Minibinder variants against an Activator of Hsp90 ATPase homologue

The target was the Activator of Hsp90 ATPase homologue 1/2-like C-terminal domain-containing protein from Actinomycetes.

Target sequence: MSIRTITRAVDVAAPPERVWEVLFDDATYRQWTAEFMPGSHARTDWQEGSTARFLDPSGSGMLGRVVVARRPEVLEIEYDGLVSAGQDDTGSETAREYRGAKESYRLTRTPDGTHLAVAADTGEELHDDMSAAWDRALARVQELARTGAALTRPGPSTSPQGTTAP

Starting minibinder sequence: ERLSRRLARTLFIMLVRAFRGVRAPLQAALEANGREGPPGEDAEDIFLELTIDEIRQVVEAFRERQREIARRLFRRMEREN

Folding the sequences together gives this model.
Amino acid sequence: MSIRTITRAVDVAAPPERVWEVLFDDATYRQWTAEFMPGSHARTDWQEGSTARFLDPSGSGMLGRVVVARRPEVLEIEYDGLVSAGQDDTGSETAREYRGAKESYRLTRTPDGTHLAVAADTGEELHDDMSAAWDRALARVQELARTGAALTRPGPSTSPQGTTAP
Amino acid sequence: ERLSRRLARTLFIMLVRAFRGVRAPLQAALEANGREGPPGEDAEDIFLELTIDEIRQVVEAFRERQREIARRLFRRMEREN
Repeated sequence: MSIRTITRAVDVAAPPERVWEVLFDDATYRQWTAEFMPGSHARTDWQEGSTARFLDPSGSGMLGRVVVARRPEVLEIEYDGLVSAGQDDTGSETAREYRGAKESYRLTRTPDGTHLAVAADTGEELHDDMSAAWDRALARVQELARTGAALTRPGPSTSPQGTTAP
Repeated sequence: ERLSRRLARTLFIMLVRAFRGVRAPLQAALEANGREGPPGEDAEDIFLELTIDEIRQVVEAFRERQREIARRLFRRMEREN
């Protein structure tokens, strides 16, 4: 099975700190990842070095590690295997097919918000389908971030907010 | 008739990857076709024992968008078998 990396970048009208919250806080994580599968969620503290379990409602899914976490700029995951029936599985042939697959998020501050770049390893046969799913998921991230965009805005003053805080 | 064990495992992996490692759509489709295993039996083990016709039935039990993905992946594996 050949691996092919999906790359996508979108501009999000919110500061990187808000985009990070949308991506990785449990409530919003569940919302944008539902574009891949409803009920998906993560069990992790999102800290560098931590184990992460990306699960369905049955408690099965993928096992990974947060290999880089520099909030609000970079998060990288390396997958180690599967979670099957509540147990980590790093030794089976199926789990070994996942080992080494990577997923990364890079957030760069821009004058109008955040440039969000994602890269995710996927099977070549899934490339087009998963790319479409990422497009839907990232549109959902843009939507969720706008809803909360009235929070703190670092950097130079902007005309829409003038000299007053939201 | 069965897919080779390699192709069946590949299809299982591709389905799990398509849902970001979340297995609920696959598990629901297996259950809808009476393929819920006994306690302790892995969904992968169940899937690898299915005939091609049984896999086809599982594919048709996925929800709308997921079904389209599952159909395409399954047809690819059938051609390579």

Nothing was measured at the bench: every structure and every effect on binding was a computed prediction.

1. Ile13Leu + Arg23Pro. Taken alone, this mutant was predicted to bind less tightly than the starting design, which remained the baseline. The replacements lay in binder helices 1 and 2, respectively. Neither design could be placed reliably on the target, so contacts offered no explanation.

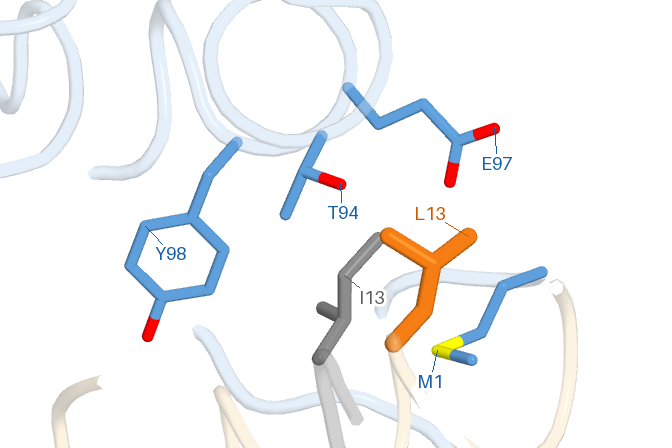
Ile13Leu, with the old side chain in gray, the new one in orange and target Met1, Thr94, Glu97 and Tyr98 in blue. Here and below, any dashes link polar atoms that lie close in one sampled model; some don't hold up in repeat predictions, and the text doesn't count them.

2. Val16Trp + Arg65Lys. The modelled grip on the target loosened, and the pair was dropped. It added bulk to binder helix 1 and exchanged one positive residue for another in helix 5. With the binding geometry still uncertain, neither replacement could be blamed.

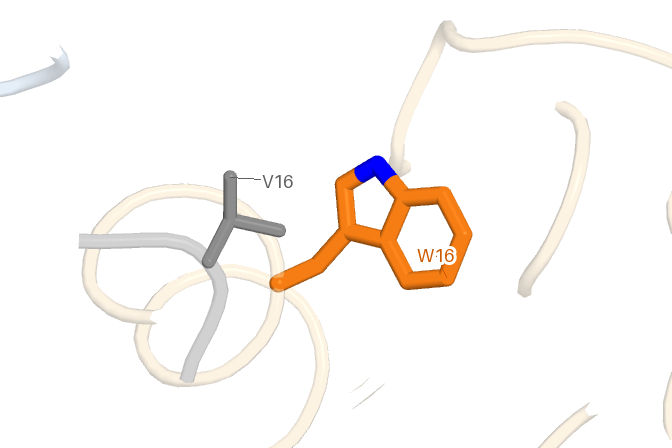
Val16Trp, with the old binder laid onto the new pose and no target residue near enough to draw.

3. Arg63Pro. In predicted binding, this mutant was greatly improved, and it became the baseline. Where the arginine design had no dependable placement, Pro63 sat in a binder loop against target Met37 and Pro38. Proline restricts the backbone and offers a nonpolar ring, so it may have both steadied the loop and suited this hydrophobic patch.

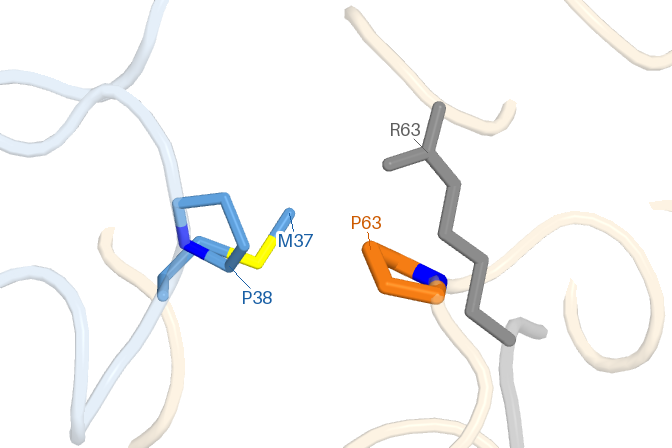
Arg63Pro beside target Met37 and Pro38.

4. Ile13Arg. The replacement appeared detrimental to computed binding and was not kept. In binder helix 1, Ile13 had rested against target Met1, Thr94 and Glu97. Arginine preserved those contacts, adding salt bridges to target Glu93 and Glu97 and a hydrogen bond to Thr94. However, binder Arg20 lost its contacts with target Ser40, His41 and Leu55, which may have outweighed the local charge match.

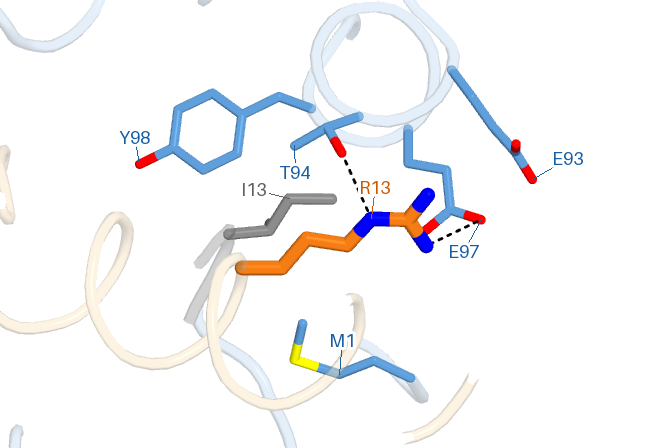
Ile13Arg among target Met1, Glu93, Thr94, Glu97 and Tyr98.

5. Ile69Val. On its own, this mutant was expected to bind about as tightly as the baseline, so Ile69 stayed. Both side chains reached target Asp129 from binder helix 5, suggesting that isoleucine's extra carbon contributed little.

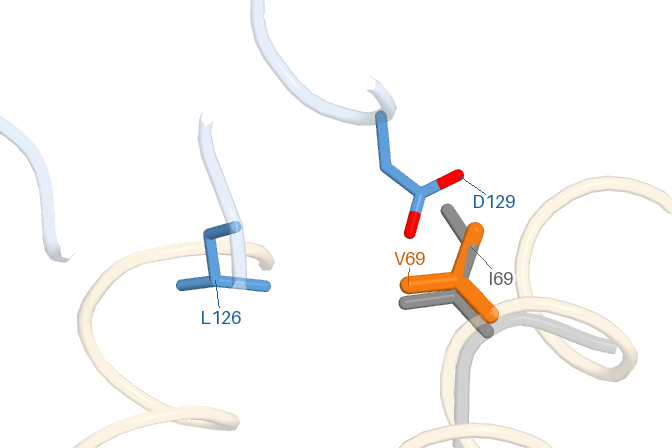
Ile69Val near target Leu126 and Asp129.

6. Ile13Arg + Arg23Gly. The predicted grip tightened, and both replacements entered the baseline. Binder Arg13 again formed a salt bridge with target Glu97 and a hydrogen bond with Thr94. In helix 2, binder Arg23 had leaned on target Ser58, whereas Gly23 made a backbone hydrogen bond to target Asp56. Binder Arg20 gained a hydrogen bond to target Tyr79 and a salt bridge to Glu103. Since Ile13Arg alone had been unfavorable, Arg23Gly made the difference here, perhaps by letting the backbone approach the target loop more closely.

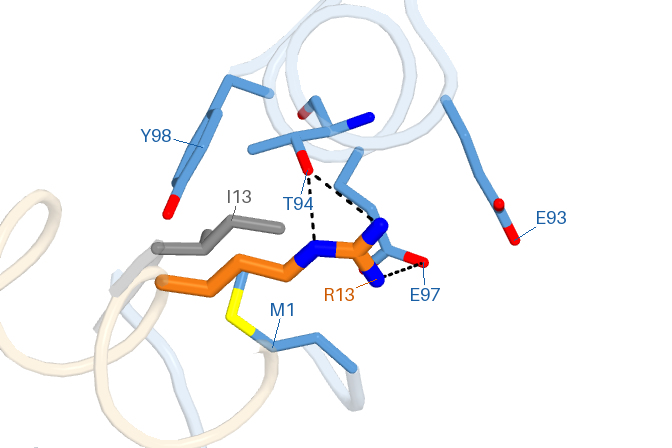
Ile13Arg with target Met1, Glu93, Thr94, Glu97 and Tyr98.

7. Gln66Tyr. Modelled binding was severely impaired, and the baseline kept glutamine. From binder helix 5, Gln66 had hydrogen-bonded to the backbone of target Glu35 and Phe36 while lying against Phe36 and Met37. Tyrosine also bonded to the backbone of target Ala34, but gave up Met37. Elsewhere, binder Val16, Arg17 and Pro25 lost target Tyr98, Leu126 and Met37, respectively, as though the ring had levered the binder out of position.

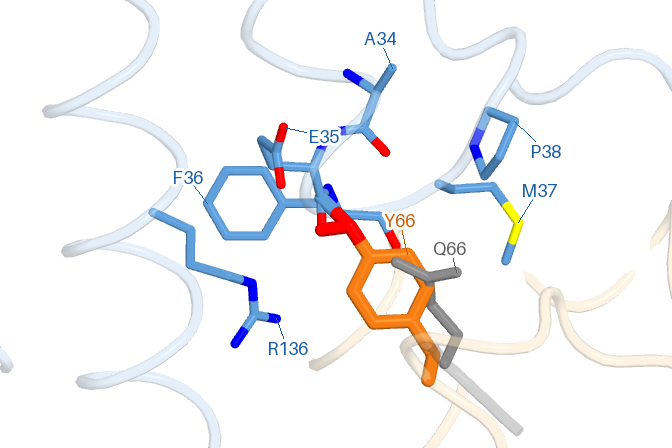
Gln66Tyr alongside target Ala34, Glu35, Phe36 and Met37.

8. Ala18Thr. This replacement appeared highly detrimental to predicted binding and was discarded. Ala18, in binder helix 1, had nestled against target Leu126 and Met130; threonine retained only Met130. A branched, polar side chain probably fitted this hydrophobic spot poorly, and threonine is also less favorable in a helix than alanine.

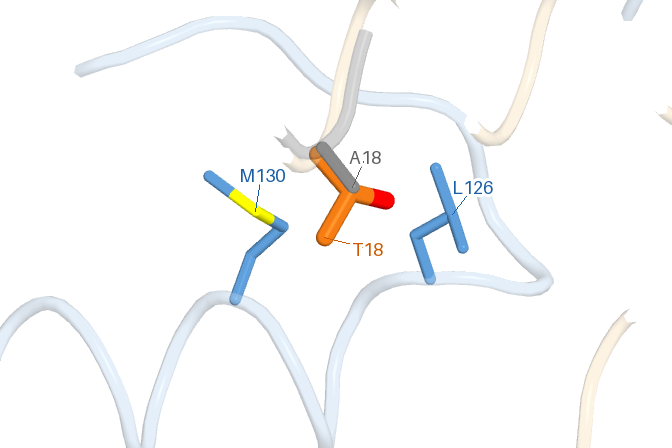
Ala18Thr next to target Leu126 and Met130.

9. Met14Leu + Asp42Thr. Taken as a whole, the mutant was predicted to bind more tightly than the baseline and replaced it. In binder helix 1, Met14 had only grazed target Tyr98, Glu125 and Leu126, while leucine settled against Met1, Glu125 and Leu126. In a binder loop, Asp42 had been close to the similarly negative target Asp89; neutral threonine contacted target Ser84. Firmer packing, relief of repulsion or both could have accounted for the gain.

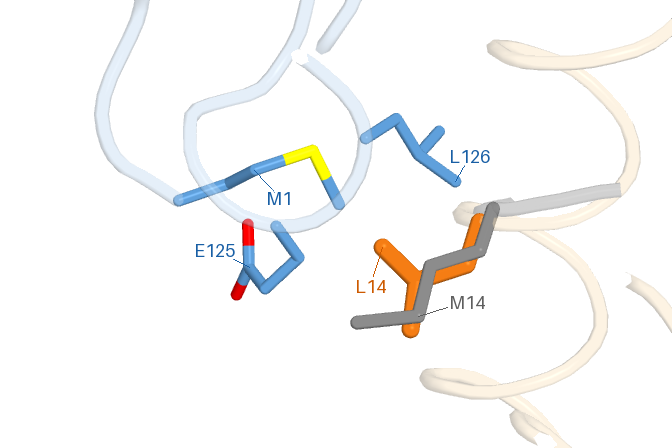
Met14Leu with target Met1, Glu125 and Leu126.

10. Ile69Lys. The computed grip loosened sharply, so isoleucine was retained. Lysine lay against target Asp129, as isoleucine had, but formed no salt bridge. Binder Arg9 gained one with target Glu93, yet binder Ala24 and Glu44 lost their packing against target Pro57 and Thr94, and binder Gln66 lost its hydrogen bond to target Phe36. An unpaired charge may have been costly at a position that accepted either isoleucine or valine.

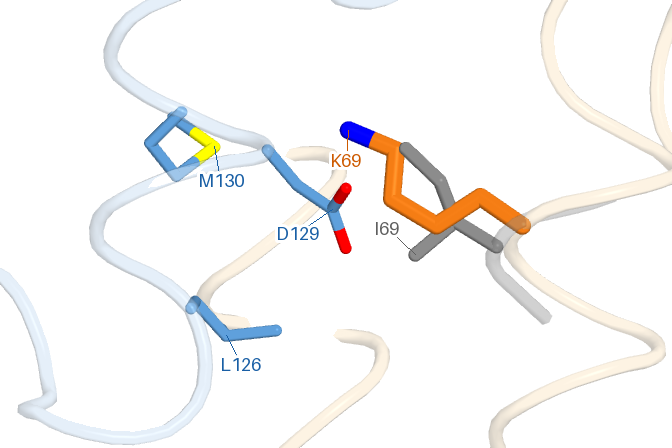
Ile69Lys near target Leu126, Asp129 and Met130.

11. Gly37Trp. Binding-wise, the mutant was predicted to be improved, and it was carried forward. Gly37, in a binder loop, had made no lasting contact, whereas tryptophan lay against target Ser84 and Ala85. Binder Arg9, Thr42 and Glu44 gained contacts with target Glu93, Asp89 and Ser92, respectively, although binder Arg17 and Ala24 lost some packing. The broad ring plausibly helped by covering surface that glycine could not reach.

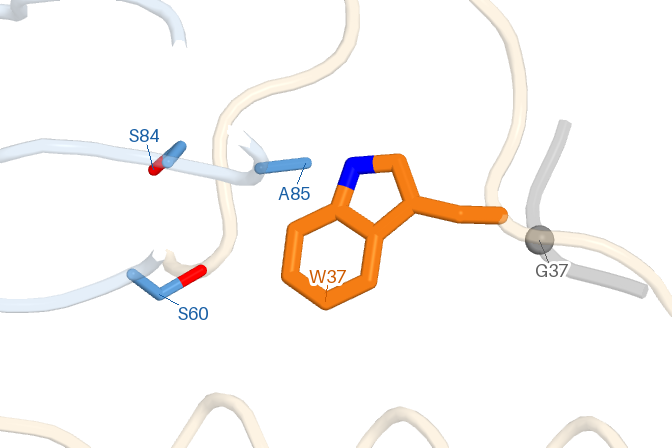
Gly37Trp beside target Ser60, Ser84 and Ala85.

12. Arg13Leu + Thr42Gln + Ala43Ser. The combination appeared detrimental to modelled binding and was set aside. Binder Leu13 touched target Met1 and Thr94 but lacked arginine's salt bridges to Glu93 and Glu97 and its hydrogen bonds to Thr94 and Tyr98. Binder Gln42 added packing against target Ser84, and Ser43, in binder helix 3, added a hydrogen bond to it, while binder Trp37 lost that residue. Either the missing polar contacts or crowding around target Ser84 might have been responsible.

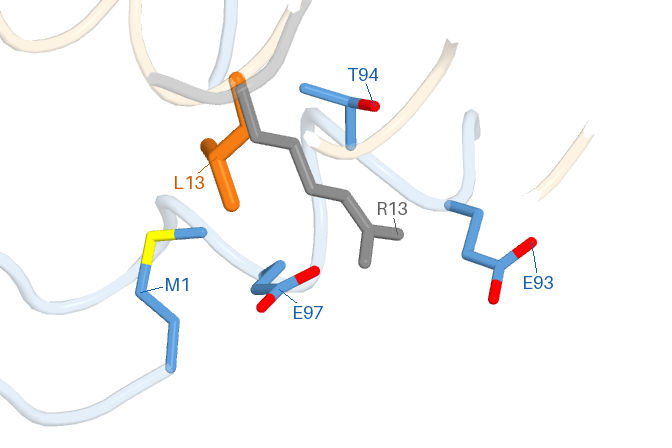
Arg13Leu among target Met1, Glu93, Thr94 and Glu97.

13. Phe12Leu + Arg13Ser + Arg17Gly. Taken together, these helix 1 replacements gave a mutant expected to bind more tightly, and it became the baseline. Binder Leu12 kept target Thr94 but released Leu82. Binder Ser13 exchanged arginine's salt bridges for a hydrogen bond to target Glu97, and binder Gly17 gave up side-chain contacts with target Met1 and Tyr98. Both kept their backbone hydrogen bonds to Tyr98. Meanwhile, binder Val16 reached target Leu82, and binder Arg20 reached target Tyr29 and Phe54. Smaller side chains may have let the helix seat more closely, though no single replacement could be credited.

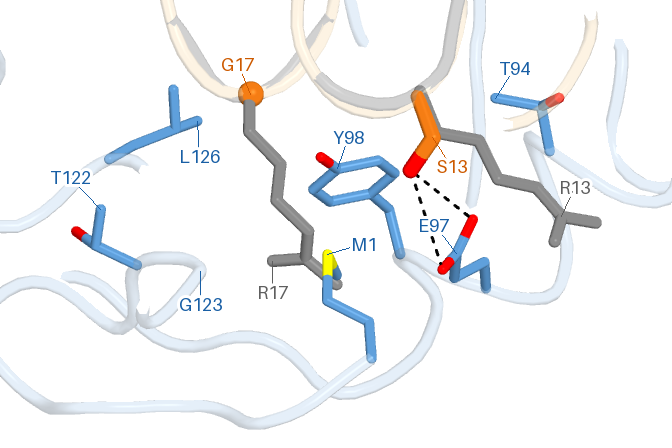
Arg17Gly and Arg13Ser with target residues including Met1, Thr94, Glu97 and Tyr98.

14. Thr10Glu + Ala43Asp. The predicted grip neither tightened nor loosened appreciably, and the baseline stood. Position 10 in binder helix 1 made no persistent contact with either side chain. Binder Asp43 kept alanine's backbone hydrogen bond to target Ser84 and added hydrogen bonds to Ser60 and Ser84. Binder Leu12 and Trp37 lost target Thr94 and Ser84, respectively, possibly cancelling any benefit.

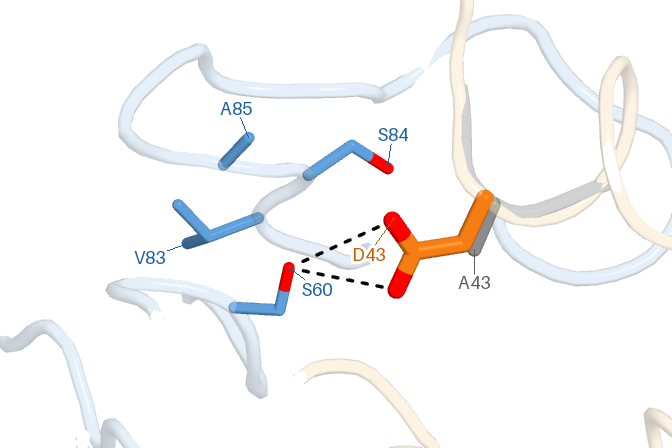
Ala43Asp near target Ser60, Val83, Ser84 and Ala85.

15. Leu12Phe + Thr42Ile. Computed binding was essentially unchanged, and neither replacement was adopted. Binder Phe12 regained target Leu82, and binder Ile42 touched target Ser84 as well as Asp89. Binder Glu44 gained a hydrogen bond to target Ser92, but lost its Glu93 contacts and came near the negative Asp89. The extra packing may have been offset by that repulsion.

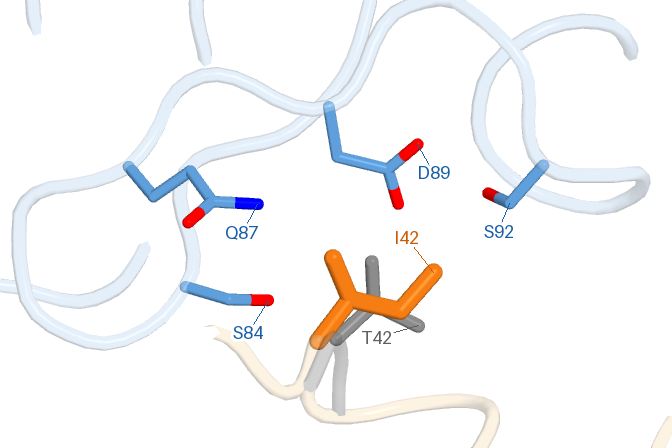
Thr42Ile with target Ser84, Gln87, Asp89 and Ser92.

16. Gln66Ala + Ala70Gly. The pair appeared detrimental to predicted binding and was rejected. Binder Ala66 lost glutamine's hydrogen bond to the backbone of target Phe36 and its packing against Phe36 and Met37. Binder Val16, Arg20 and Pro25 also lost packing. Binder position 70 had no stable contact before or after, but glycine could have weakened helix 5, so the cost could not be assigned to Gln66Ala alone.

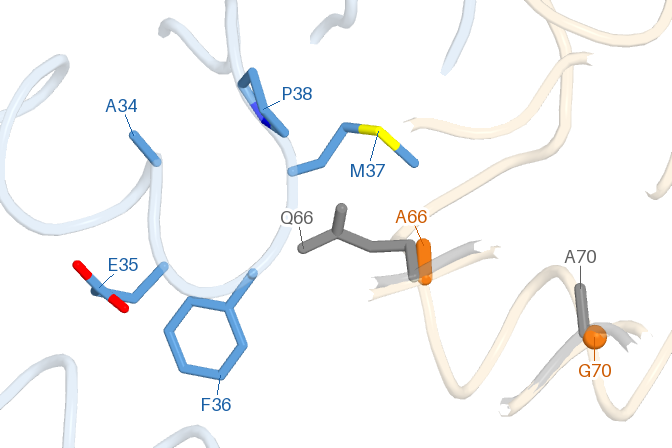
Gln66Ala and Ala70Gly with target residues Ala34 through Pro38.

17. Ala24Gln + Arg65Glu. Taken alone, this mutant was modelled to bind about as tightly as the baseline, which was retained. In helix 2, binder Gln24 preserved the backbone hydrogen bonds to target Asp56 and Ser58 and added contact with Pro57. Binder Arg65 had paired with target Glu35 while lying against the positive Arg136. Glutamate lost the salt bridge and traded repulsion from Arg136 for repulsion from Glu35, and binder Arg20 lost target Phe54. The gains and losses may have balanced.

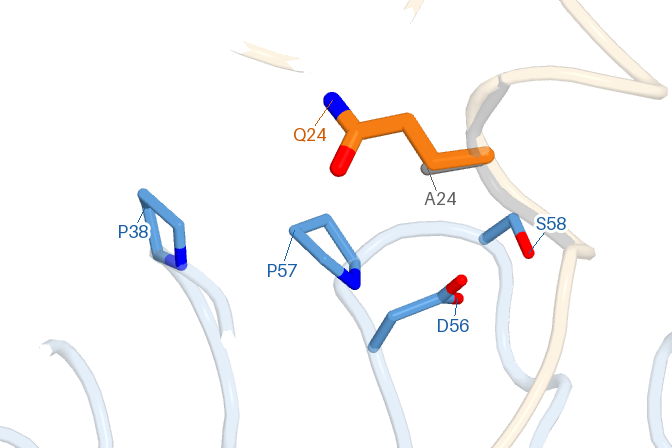
Ala24Gln beside target Pro38, Asp56, Pro57 and Ser58.

The best design overall was mutant 13, which had a confidently modelled interface and was predicted to bind far better than the start. Relative to that start, it carried Phe12Leu + Ile13Ser + Met14Leu + Arg17Gly + Arg23Gly + Gly37Trp + Asp42Thr + Arg63Pro.

Final sequence: ERLSRRLARTLLSLLVGAFRGVGAPLQAALEANGREWPPGETAEDIFLELTIDEIRQVVEAFPERQREIARRLFRRMEREN

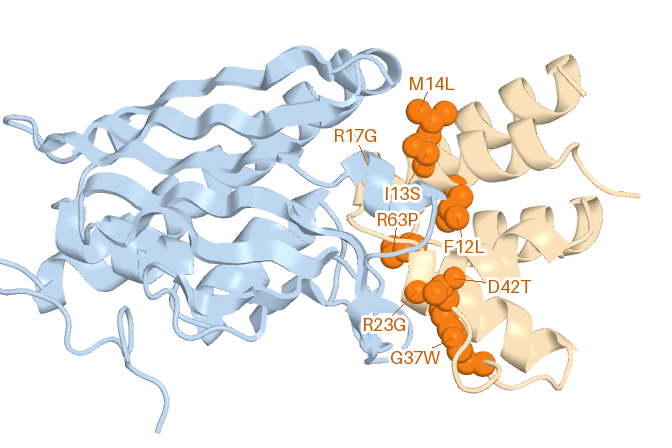
The final complex, with the target in pale blue, the binder in pale orange and side chains that differ from the start as orange spheres.

The predictions were most sensitive to binder positions 18, 63, 66 and 69. They favored a small alanine at 18 against target Leu126, proline at 63 against target Met37 and Pro38, and glutamine at 66 bonded to the backbone of target Phe36. At 69, they favored an aliphatic residue, either isoleucine or valine.

They also favored glycine at binder position 23, with the backbone of 23 and 24 bonded to the target loop around Asp56, and a large aromatic at binder 37 over target Ser84 and Ala85. Smaller residues at binder 12, 13 and 17, leucine at 14 and a neutral residue at 42 were supported only in combinations. Binder Arg20 engaged target Tyr29, Tyr79 and Glu103, while binder Arg9, Arg72 and Arg76 paired with target Glu93, Asp129 and Glu125, though none of these arginines was varied.

The predictions weighed most heavily against threonine at binder 18, tyrosine at 66 and lysine at 69. Adding a positive charge near an acidic target residue was not enough by itself at binder 13 or 69. On balance, the predictions favored side chains that fitted their own site while leaving the rest of the binder well seated.